# Nanobody substitutions against 8-amino-7-oxononanoate synthase

The target is 8-amino-7-oxononanoate synthase from Mycobacterium.

Target sequence: MNTTRGPDVIVPAAPRQRATGRPALVEHLRRLRENATLFASLAREAGIDARDSDANTIPCIVGSSITALRLSDALLRRGIYADPVLFPAVAEDQARLRFFVTSCHSFEQIRMMVNALAEELELLNGVRRALDLEPAGDEAGGLIHQPGADV

Starting nanobody sequence: EVQLVESGGGVVQPGGSLRLSCAASGFTFDNGAMYWYRQAAGIERELIAAITYSGYKVYVDSVKGRFTISRDNSENTMYLQMNSLRAEDTGLYYCARPNKPYGASYDYSDEDYSWGQGTLVTVSS

The predicted pose of the binder on its target:
């Protein structure tokens, strides 16, 4: 264990109020890491294959490219942007959604994003629904019908 | 232990309305989606509507605009308001919900859902 005084305390000749960039940036990055960790933890608790974050994105493996595209569209209708990564950038059964997490996200916002993903996965993977369900305003999309846009 | 009890079926003339209910009890988790299926004579059971715990709703084309699904999470009860009923809506109406929490890698089968006994809707011709 390091026996020196508390880390990060740098006291130059003049007592210093907060430096404009460095302490704020350190806190920003700390919160970003906390929020990314929270997202991944909540996703895994919901049974979602969340991979290690890359800076501000958390990839969630969702299966086929068609699944990723339908989930991305369904989440967007809920106000959640998730970037699909599809074949051939990844293997066909390894399509994923990348979620963007910021230092400004609250716990509740992160929980809401993960819950929406879990709900849309539940709907998409439910018994026999892929062929018969069609979106209408407040609904998840079907594989064979264009939601909402054709009103 | 776990139970789904449908009610509200009956005989109605074309153009009429019925409201179905499905009361759920005994489940170990509360946040599952709930589903309405129907089965006409000689046909496989078909999904007609679903509602997530947060209230997001999906319907098949044949019932859009005529049926409204809803749920009351505090009572663990789901409803189906059926308006402008047609002869082809005749059938046995089942509710279903998952009996274990969703996992993203699961491909759910019929045995991963709990089913009610069904309530009969007859639209007289």
């Amino acid at each position: 264990m390091n026996t020196t005084r508390g880390p990060d305390v740098i006291v130059p000749a003049a007592p210093r109020q907060r430096a404009t960039g460095r302490p704020a940036l350190v806190e920003h990055l700390r919160r970003l890491r906390e929020n990314a960790t929270l997202f991944a933890s909540l996703a895994r608790e919901a049974g979602i294959d969340a991979r290690d974050s890359d800076a501000n994105t958390i990839p969630c493996i969702v299966g086929s490219s068609i699944t990723a595209l339908r989930l991305s569209d369904a989440l967007l209708r809920r106000g959640i942007y998730a970037d699909p990564v599809l074949f051939p950038a990844v293997a066909e059964d390894q399509a994923r959604l990348r979620f963007f997490v910021t230092s400004c996200h609250s716990f509740e916002q992160i929980r809401m994003m993960v819950n929406a993903l879990a709900e849309e996965l539940e709907l998409l993977n439910g018994v026999r629904r892929a062929l018969d369900l069609e979106p209408a305003g407040d609904e998840a999309g079907g594989l064979i019908h264009q939601p909402g846009a054709d009103v | 232990e776990v139970q789904l009890v449908e009610s509200g079926g009956g005989v109605v003339q074309p153009g009429g309305s019925l409201r179905l209910s499905c009361a759920a009890s005994g489940f170990t988790f509360d946040n599952g989606a709930m589903y309405w299926y129907r089965q006409a004579a000689g046909i496989e059971r078909e999904l007609i509507a679903a509602i997530t715990y947060s209230g997001y709703k999906v319907y098949v084309d044949s019932v859009k605009g005529r049926f409204t699904i809803s749920r009351d999470n505090s009572e663990n009860t789901m409803y189906l308001q059926m308006n402008s009923l047609r002869a082809e809506d005749t059938g046995l109406y089942y509710c279903a919900r998952p009996n274990k929490p969703y996992g993203a890698s699961y491909d759910y089968s019929d045995e991963d859902y709990s089913w009610g006994q069904g309530t009969l809707v007859t639209v007289s011709s």

All structures and binding outcomes here are computed, and none is measured.

## Ala33 to Val, Lys57 to Tyr

Binder Ala33 in CDR1 touches target Glu122 and hydrogen-bonds to it through its backbone, while Lys57 in CDR2 has no lasting contact. What do more hydrophobic residues do?

Predicted affinity is higher, and this design becomes the reference, the best so far and the base for further substitutions. In a shifted pose, Val33 rests against Glu122 without the hydrogen bond, and Tyr57 meets target Gln146. Added packing at either position may explain the gain.

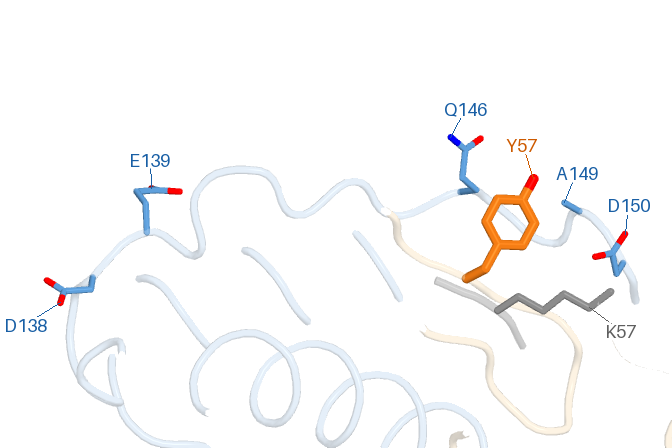
Lys57 to Tyr, with the old side chain gray, the new one orange and target residues, including Gln146 and Ala149, blue. The close-ups each come from a single predicted structure, whose polar contacts are dashed; the description keeps to bonds found in a majority of the models.

## Thr52 to His, Ser105 to Tyr

Binder Thr52 in CDR2 hydrogen-bonds to target Glu119 and touches Leu123, while Ser105 in CDR3 is unengaged. How do rings fare here?

The pair is predicted to be severely damaging, and no reliable pose emerges. Histidine may crowd a site suited to a small hydroxyl group, though Tyr105 could also be responsible.

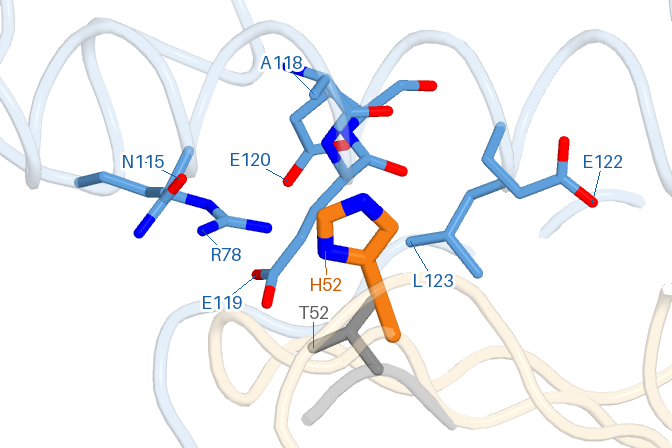
Thr52 to His, laid onto the reference pose near target Glu119 and Leu123.

## Tyr57 to Arg, Pro98 to Gln, Tyr108 to Ser

Binder Tyr57 lies against target Gln146; in CDR3, Pro98 grazes target Glu122 and Tyr108 leans on target Arg129. What if all three rings go?

The modelled interaction gets much weaker, leaving the binder's placement uncertain. Lost aromatic packing and a looser CDR3 are both plausible causes.

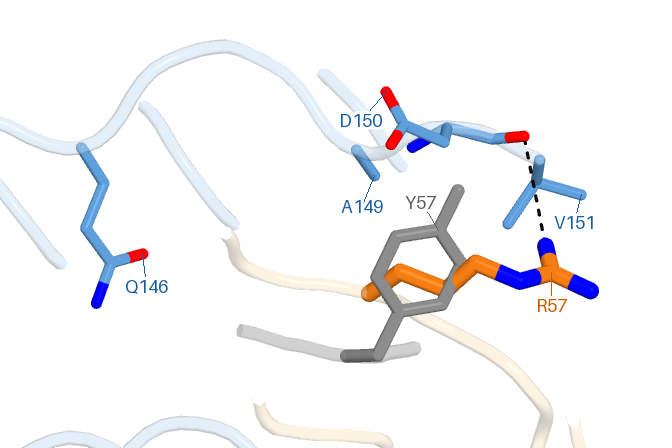
Tyr57 to Arg beside target Gln146 and Asp150.

## Ile51 to Leu, Tyr57 to Phe, Gly103 to Ser

Of these binder residues, only Tyr57 steadily touches the target, at Gln146. Do conservative substitutions matter?

Together they are expected to reduce affinity. Phe57 keeps the packing and adds a backbone hydrogen bond with Gln146, Ser103 brushes target Gly47, and Leu51 stays unengaged. Further contacts form elsewhere, so the contacts do not explain the decline.

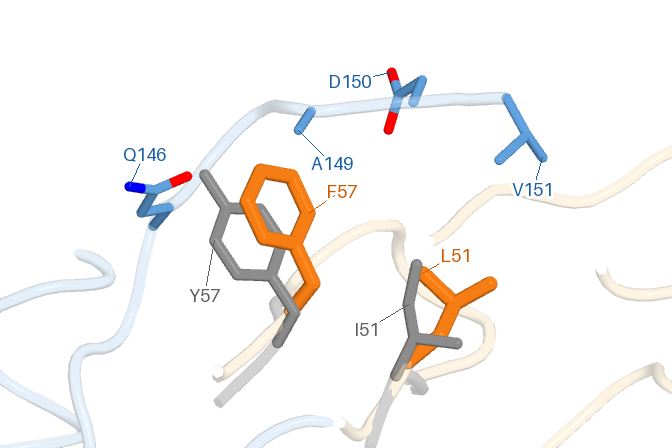
Tyr57 to Phe and Ile51 to Leu, with target Gln146 and Ala149.

## Tyr35 to Lys, Tyr102 to Thr

Binder Tyr35 in CDR1 hydrogen-bonds to target Glu122 and covers Gly126. Binder Tyr102 in CDR3 bonds to target Asn115 and touches Ala118. What follows from replacing both?

Predicted affinity is lower. The pose shifts and Thr102 hydrogen-bonds to Glu122, but Lys35 only skims the helix, and packing against target Ala130 and His145 disappears. A flexible lysine probably covers the helix less well than a flat ring.

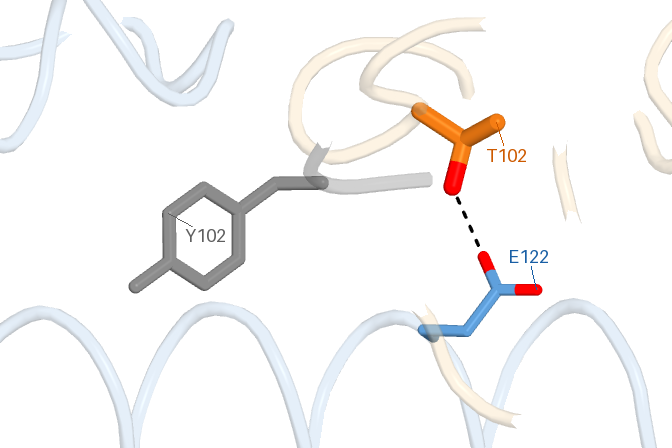
Tyr102 to Thr near target Glu122, with the old binder laid onto the new pose.

## Val33 to Ala, Tyr57 to Lys, Tyr106 to Asp

Binder Val33 and Tyr57 touch target Glu122 and Gln146. Tyr106 in CDR3 lies against target Asn125, Arg128, Arg129 and Pro135 and bonds to the Leu133 backbone. What do two reversions and an acid do?

They are expected to reduce affinity sharply, and the model finds no dependable pose. Only Asp106 separates this design from the start, so it may add harm beyond undoing the earlier gain.

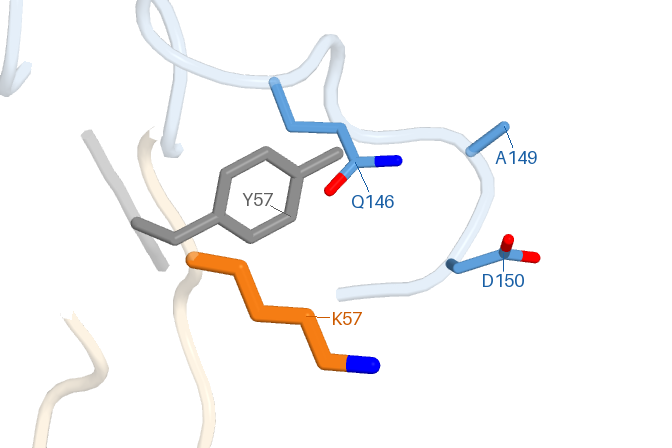
Tyr57 to Lys beside target Gln146 and Asp150.

## Tyr106 to Gly, Tyr113 to Leu

Binder Tyr106 has that same broad footprint, and Tyr113, also in CDR3, hydrogen-bonds to target Arg129. How much depends on these rings?

Their removal is predicted to be tolerated, with affinity about level, and the reference stays. Neither new residue holds a target contact, which suggests these tyrosines contribute less than their footprint implies.

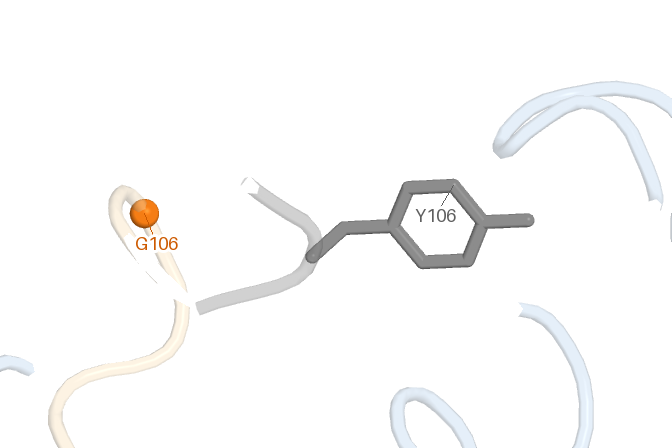
Tyr106 to Gly, with the old binder laid onto the new pose and no target residue near enough to draw.

## Tyr57 to Lys, Ala104 to Ser

Binder Tyr57 meets target Gln146, while Ala104 in CDR3 touches target Leu121 and bonds through its backbone to Asn125. What comes of adding a charge and a hydroxyl?

Predicted affinity is far lower, with no trustworthy pose. Every design that replaces Tyr57 with a basic residue has fared similarly, casting suspicion on the lysine without isolating it.

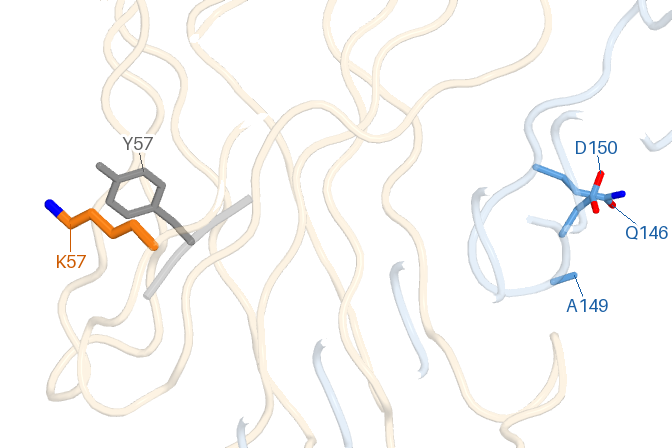
Tyr57 to Lys near target Gln146 and Ala149.

## Tyr57 to Asp, Ala104 to Arg

What if the same binder positions, against target Gln146 and Leu121, take an acid and a long base?

The modelled interaction gets weaker. The binder moves, Asp57 hydrogen-bonds to target His145, and Arg104 scarcely reaches target Glu45 and Ala46. Binder Val58 also leaves target Leu123. Arginine may be too large for the space alanine occupies.

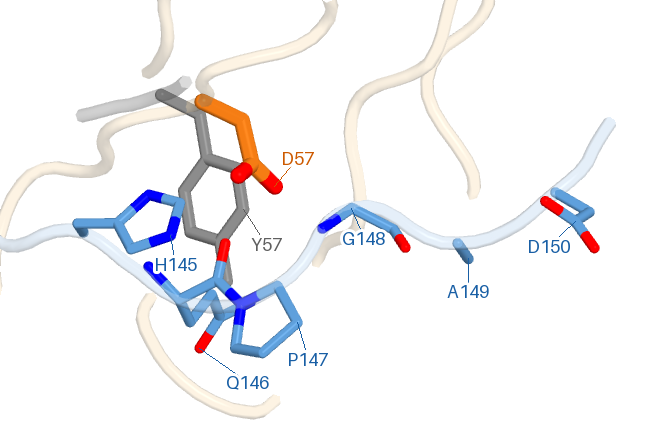
Tyr57 to Asp beside target His145 and Gln146.

## Tyr102 to Leu, Ser105 to Asn

Binder Tyr102 engages target Asn115 and Ala118, while Ser105 has no regular partner. How does this CDR3 pair fare?

It is expected to enhance affinity, and both substitutions enter the reference. The pose shifts, bringing Leu102 against target Glu122 and binder Val33 against target Leu123, while Asn105 remains unengaged. The benefit may come from better seating on the helix.

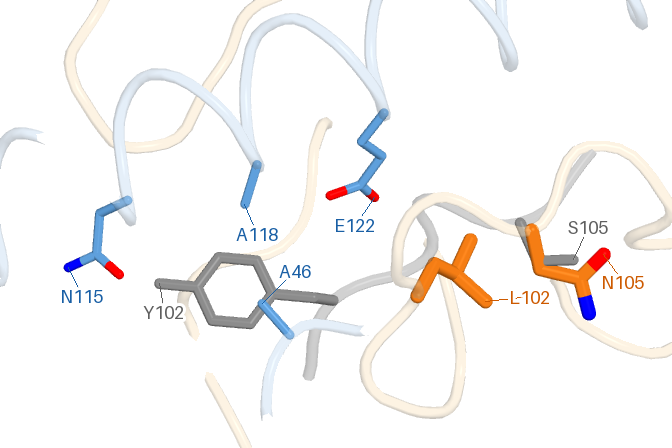
Tyr102 to Leu and Ser105 to Asn, with target Asn115, Ala118 and Glu122.

## Phe29 to Tyr, Ala104 to Ser, Glu111 to Asp

Binder Ala104 now only grazes target Gly47, Leu121 and Asn125; Phe29 in CDR1 and Glu111 in CDR3 lack lasting contacts. What do two hydroxyls and a shorter acid change?

Predicted affinity is higher, and all three are carried forward. Tyr29 hydrogen-bonds to target Glu122, which binder Leu102 releases. Ser104 bonds to the backbones of target Gly47 and Ile61, while Asp111 stays free. The hydroxyls probably help by reaching polar partners with little added bulk.

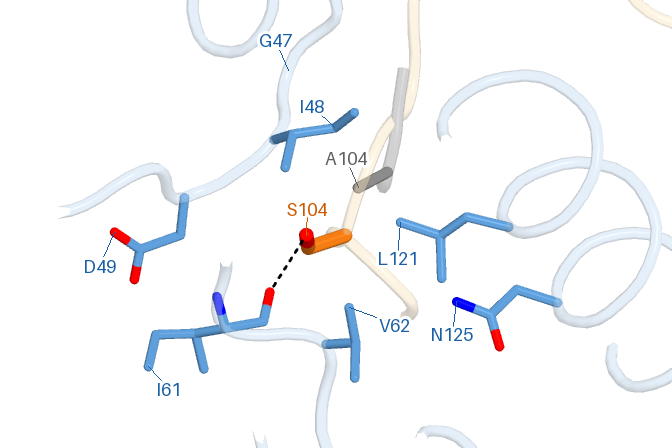
Ala104 to Ser among target Gly47, Ile61 and Leu121.

## Tyr29 to Asn, Tyr106 to Val, Tyr108 to Glu

Binder Tyr29 bonds to target Glu122, Tyr106 is now unengaged, and Tyr108 lies against target Asn125 and Arg129. What happens with smaller residues?

The modelled interaction gets far weaker. None of the replacements holds a contact, and in the altered pose binder Ser104 loses its bond to target Gly47, although binder Leu102 gains packing. Losing Tyr29 or Tyr108 is the likeliest cause.

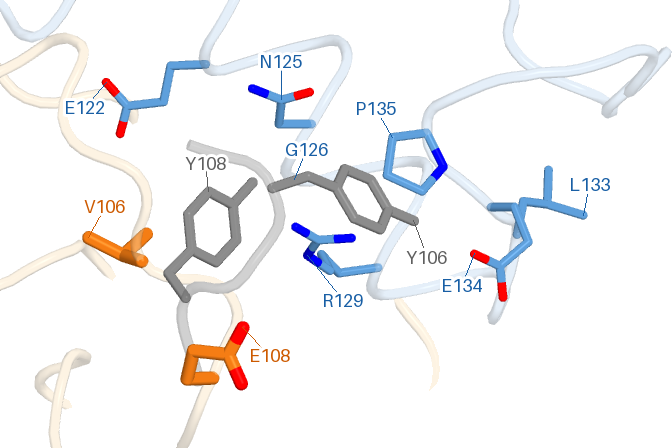
Tyr108 to Glu and Tyr106 to Val, with target Asn125 and Arg129.

## Tyr53 to Phe, Tyr57 to Lys, Tyr108 to Asp

Binder Tyr53 in CDR2 brushes target Glu119, Tyr57 engages target Gln146 and Pro147, and Tyr108 covers target Asn125 and Arg129. What does exchanging these tyrosines do?

It is predicted to be highly damaging, and no pose is convincing. An acid near Arg129 may be a poor substitute for ring packing, though Lys57 could also account for the drop.

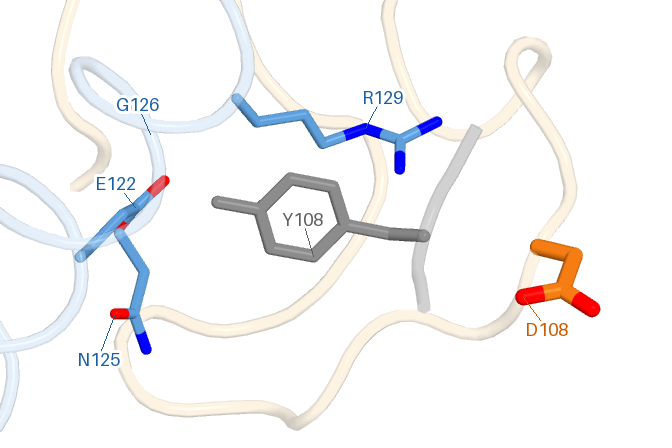
Tyr108 to Asp, laid onto the reference pose by target Asn125 and Arg129.

## Tyr53 to Met, Tyr113 to Arg

Binder Tyr53 and Tyr113 only skim target Glu119 and Gly126, respectively. Do such peripheral positions count?

The substitutions are expected to reduce affinity. Met53 still skims Glu119 and Arg113 has no stable partner, so contacts explain little. Repulsion between Arg113 and target Arg129 is one possibility.

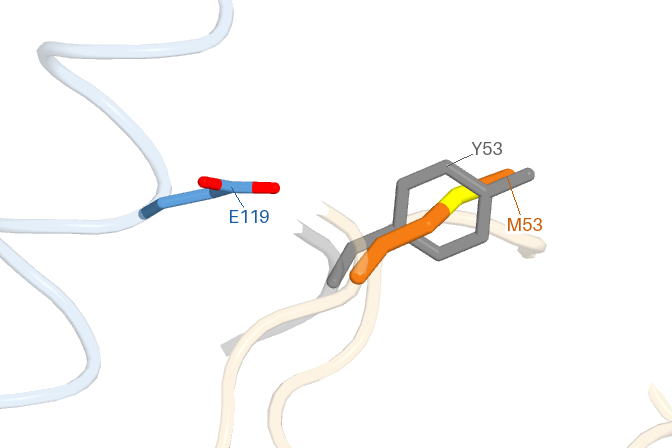
Tyr53 to Met beside target Glu119.

## Tyr59 to Phe, Pro101 to Asn

Binder Tyr59 in CDR2 grazes target Leu143, and Pro101 in CDR3 rests on target Ala46. What if the hydroxyl and the proline ring go?

Predicted affinity is lower. Phe59 touches only lightly and Asn101 keeps the Ala46 contact, but binder Ser104 loses its bond to target Ile61. Proline may help hold the loop in shape.

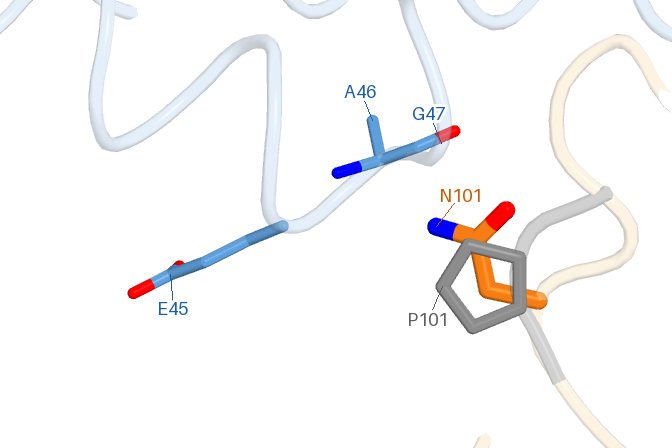
Pro101 to Asn beside target Glu45, Ala46 and Gly47.

## Asp30 to Ser, Tyr106 to Arg, Asp112 to Asn

Binder Asp30 in CDR1 and Tyr106 and Asp112 in CDR3 have no persistent target contacts. What does a move toward positive charge bring?

It is predicted to be advantageous, and the design becomes the reference. In a shifted pose, Arg106 hydrogen-bonds to the backbones of target Arg44 and Glu45, and binder Asn105 pairs with the target backbone at Gly47. Arginine plausibly suits the exposed carbonyls at this helix end, and removing two acids may also help on an acidic site.

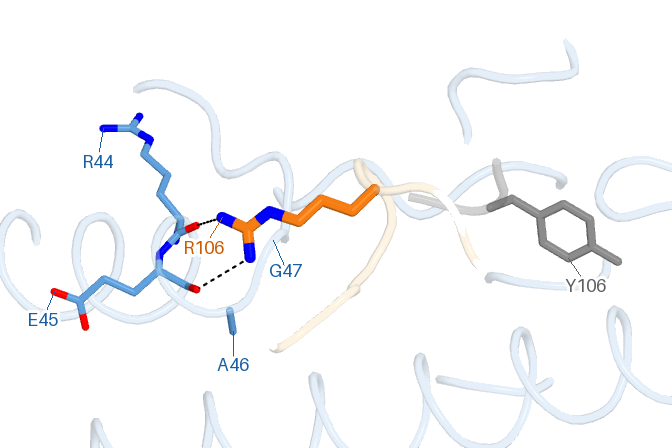
Tyr106 to Arg near target Arg44, Glu45 and Gly47, with the old binder laid onto the new pose.

## What does this target want from a binder?

The last reference is the best design overall, with a confidently modelled interface and far higher predicted affinity than the start.

Final sequence: EVQLVESGGGVVQPGGSLRLSCAASGFTYSNGVMYWYRQAAGIERELIAAITYSGYYVYVDSVKGRFTISRDNSENTMYLQMNSLRAEDTGLYYCARPNKPLGSNRDYSDDNYSWGQGTLVTVSS

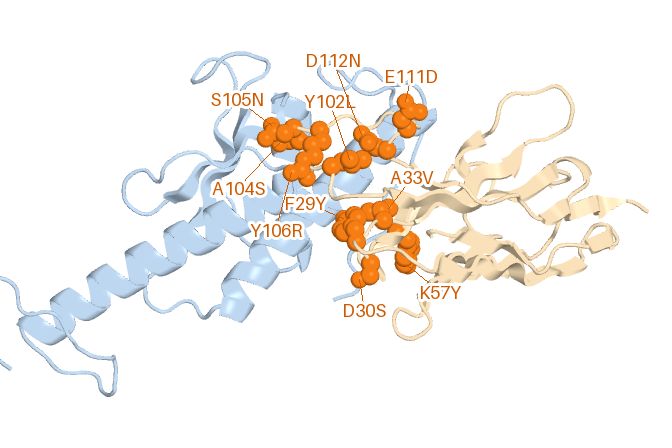
The final complex, with the target pale blue, the binder pale orange and side chains that differ from the start as orange spheres.

The predictions favor hydrogen-bond donors facing the target's acidic helix: binder Thr52 and Ser54 at target Glu119, and Tyr29 and Tyr35 at target Glu122. Nonpolar packing accompanies them, with binder Val33 and Val58 on target Leu123, framework Tyr37 and Leu47 on target Ala130, and binder Tyr108 across target Asn125 and Arg129.

Around target Gly47, they favor a CDR3 that bonds to exposed backbone, with proline at 101, a small serine at 104, asparagine at 105 and arginine at 106. Tyrosine is also preferred at binder position 57, although it is not among the final contacts.

The predictions argue against charge at binder position 57, bulk at 52 or 104, and losing the rings at 35 or 108. Each warning is an inference, because these substitutions always come with others.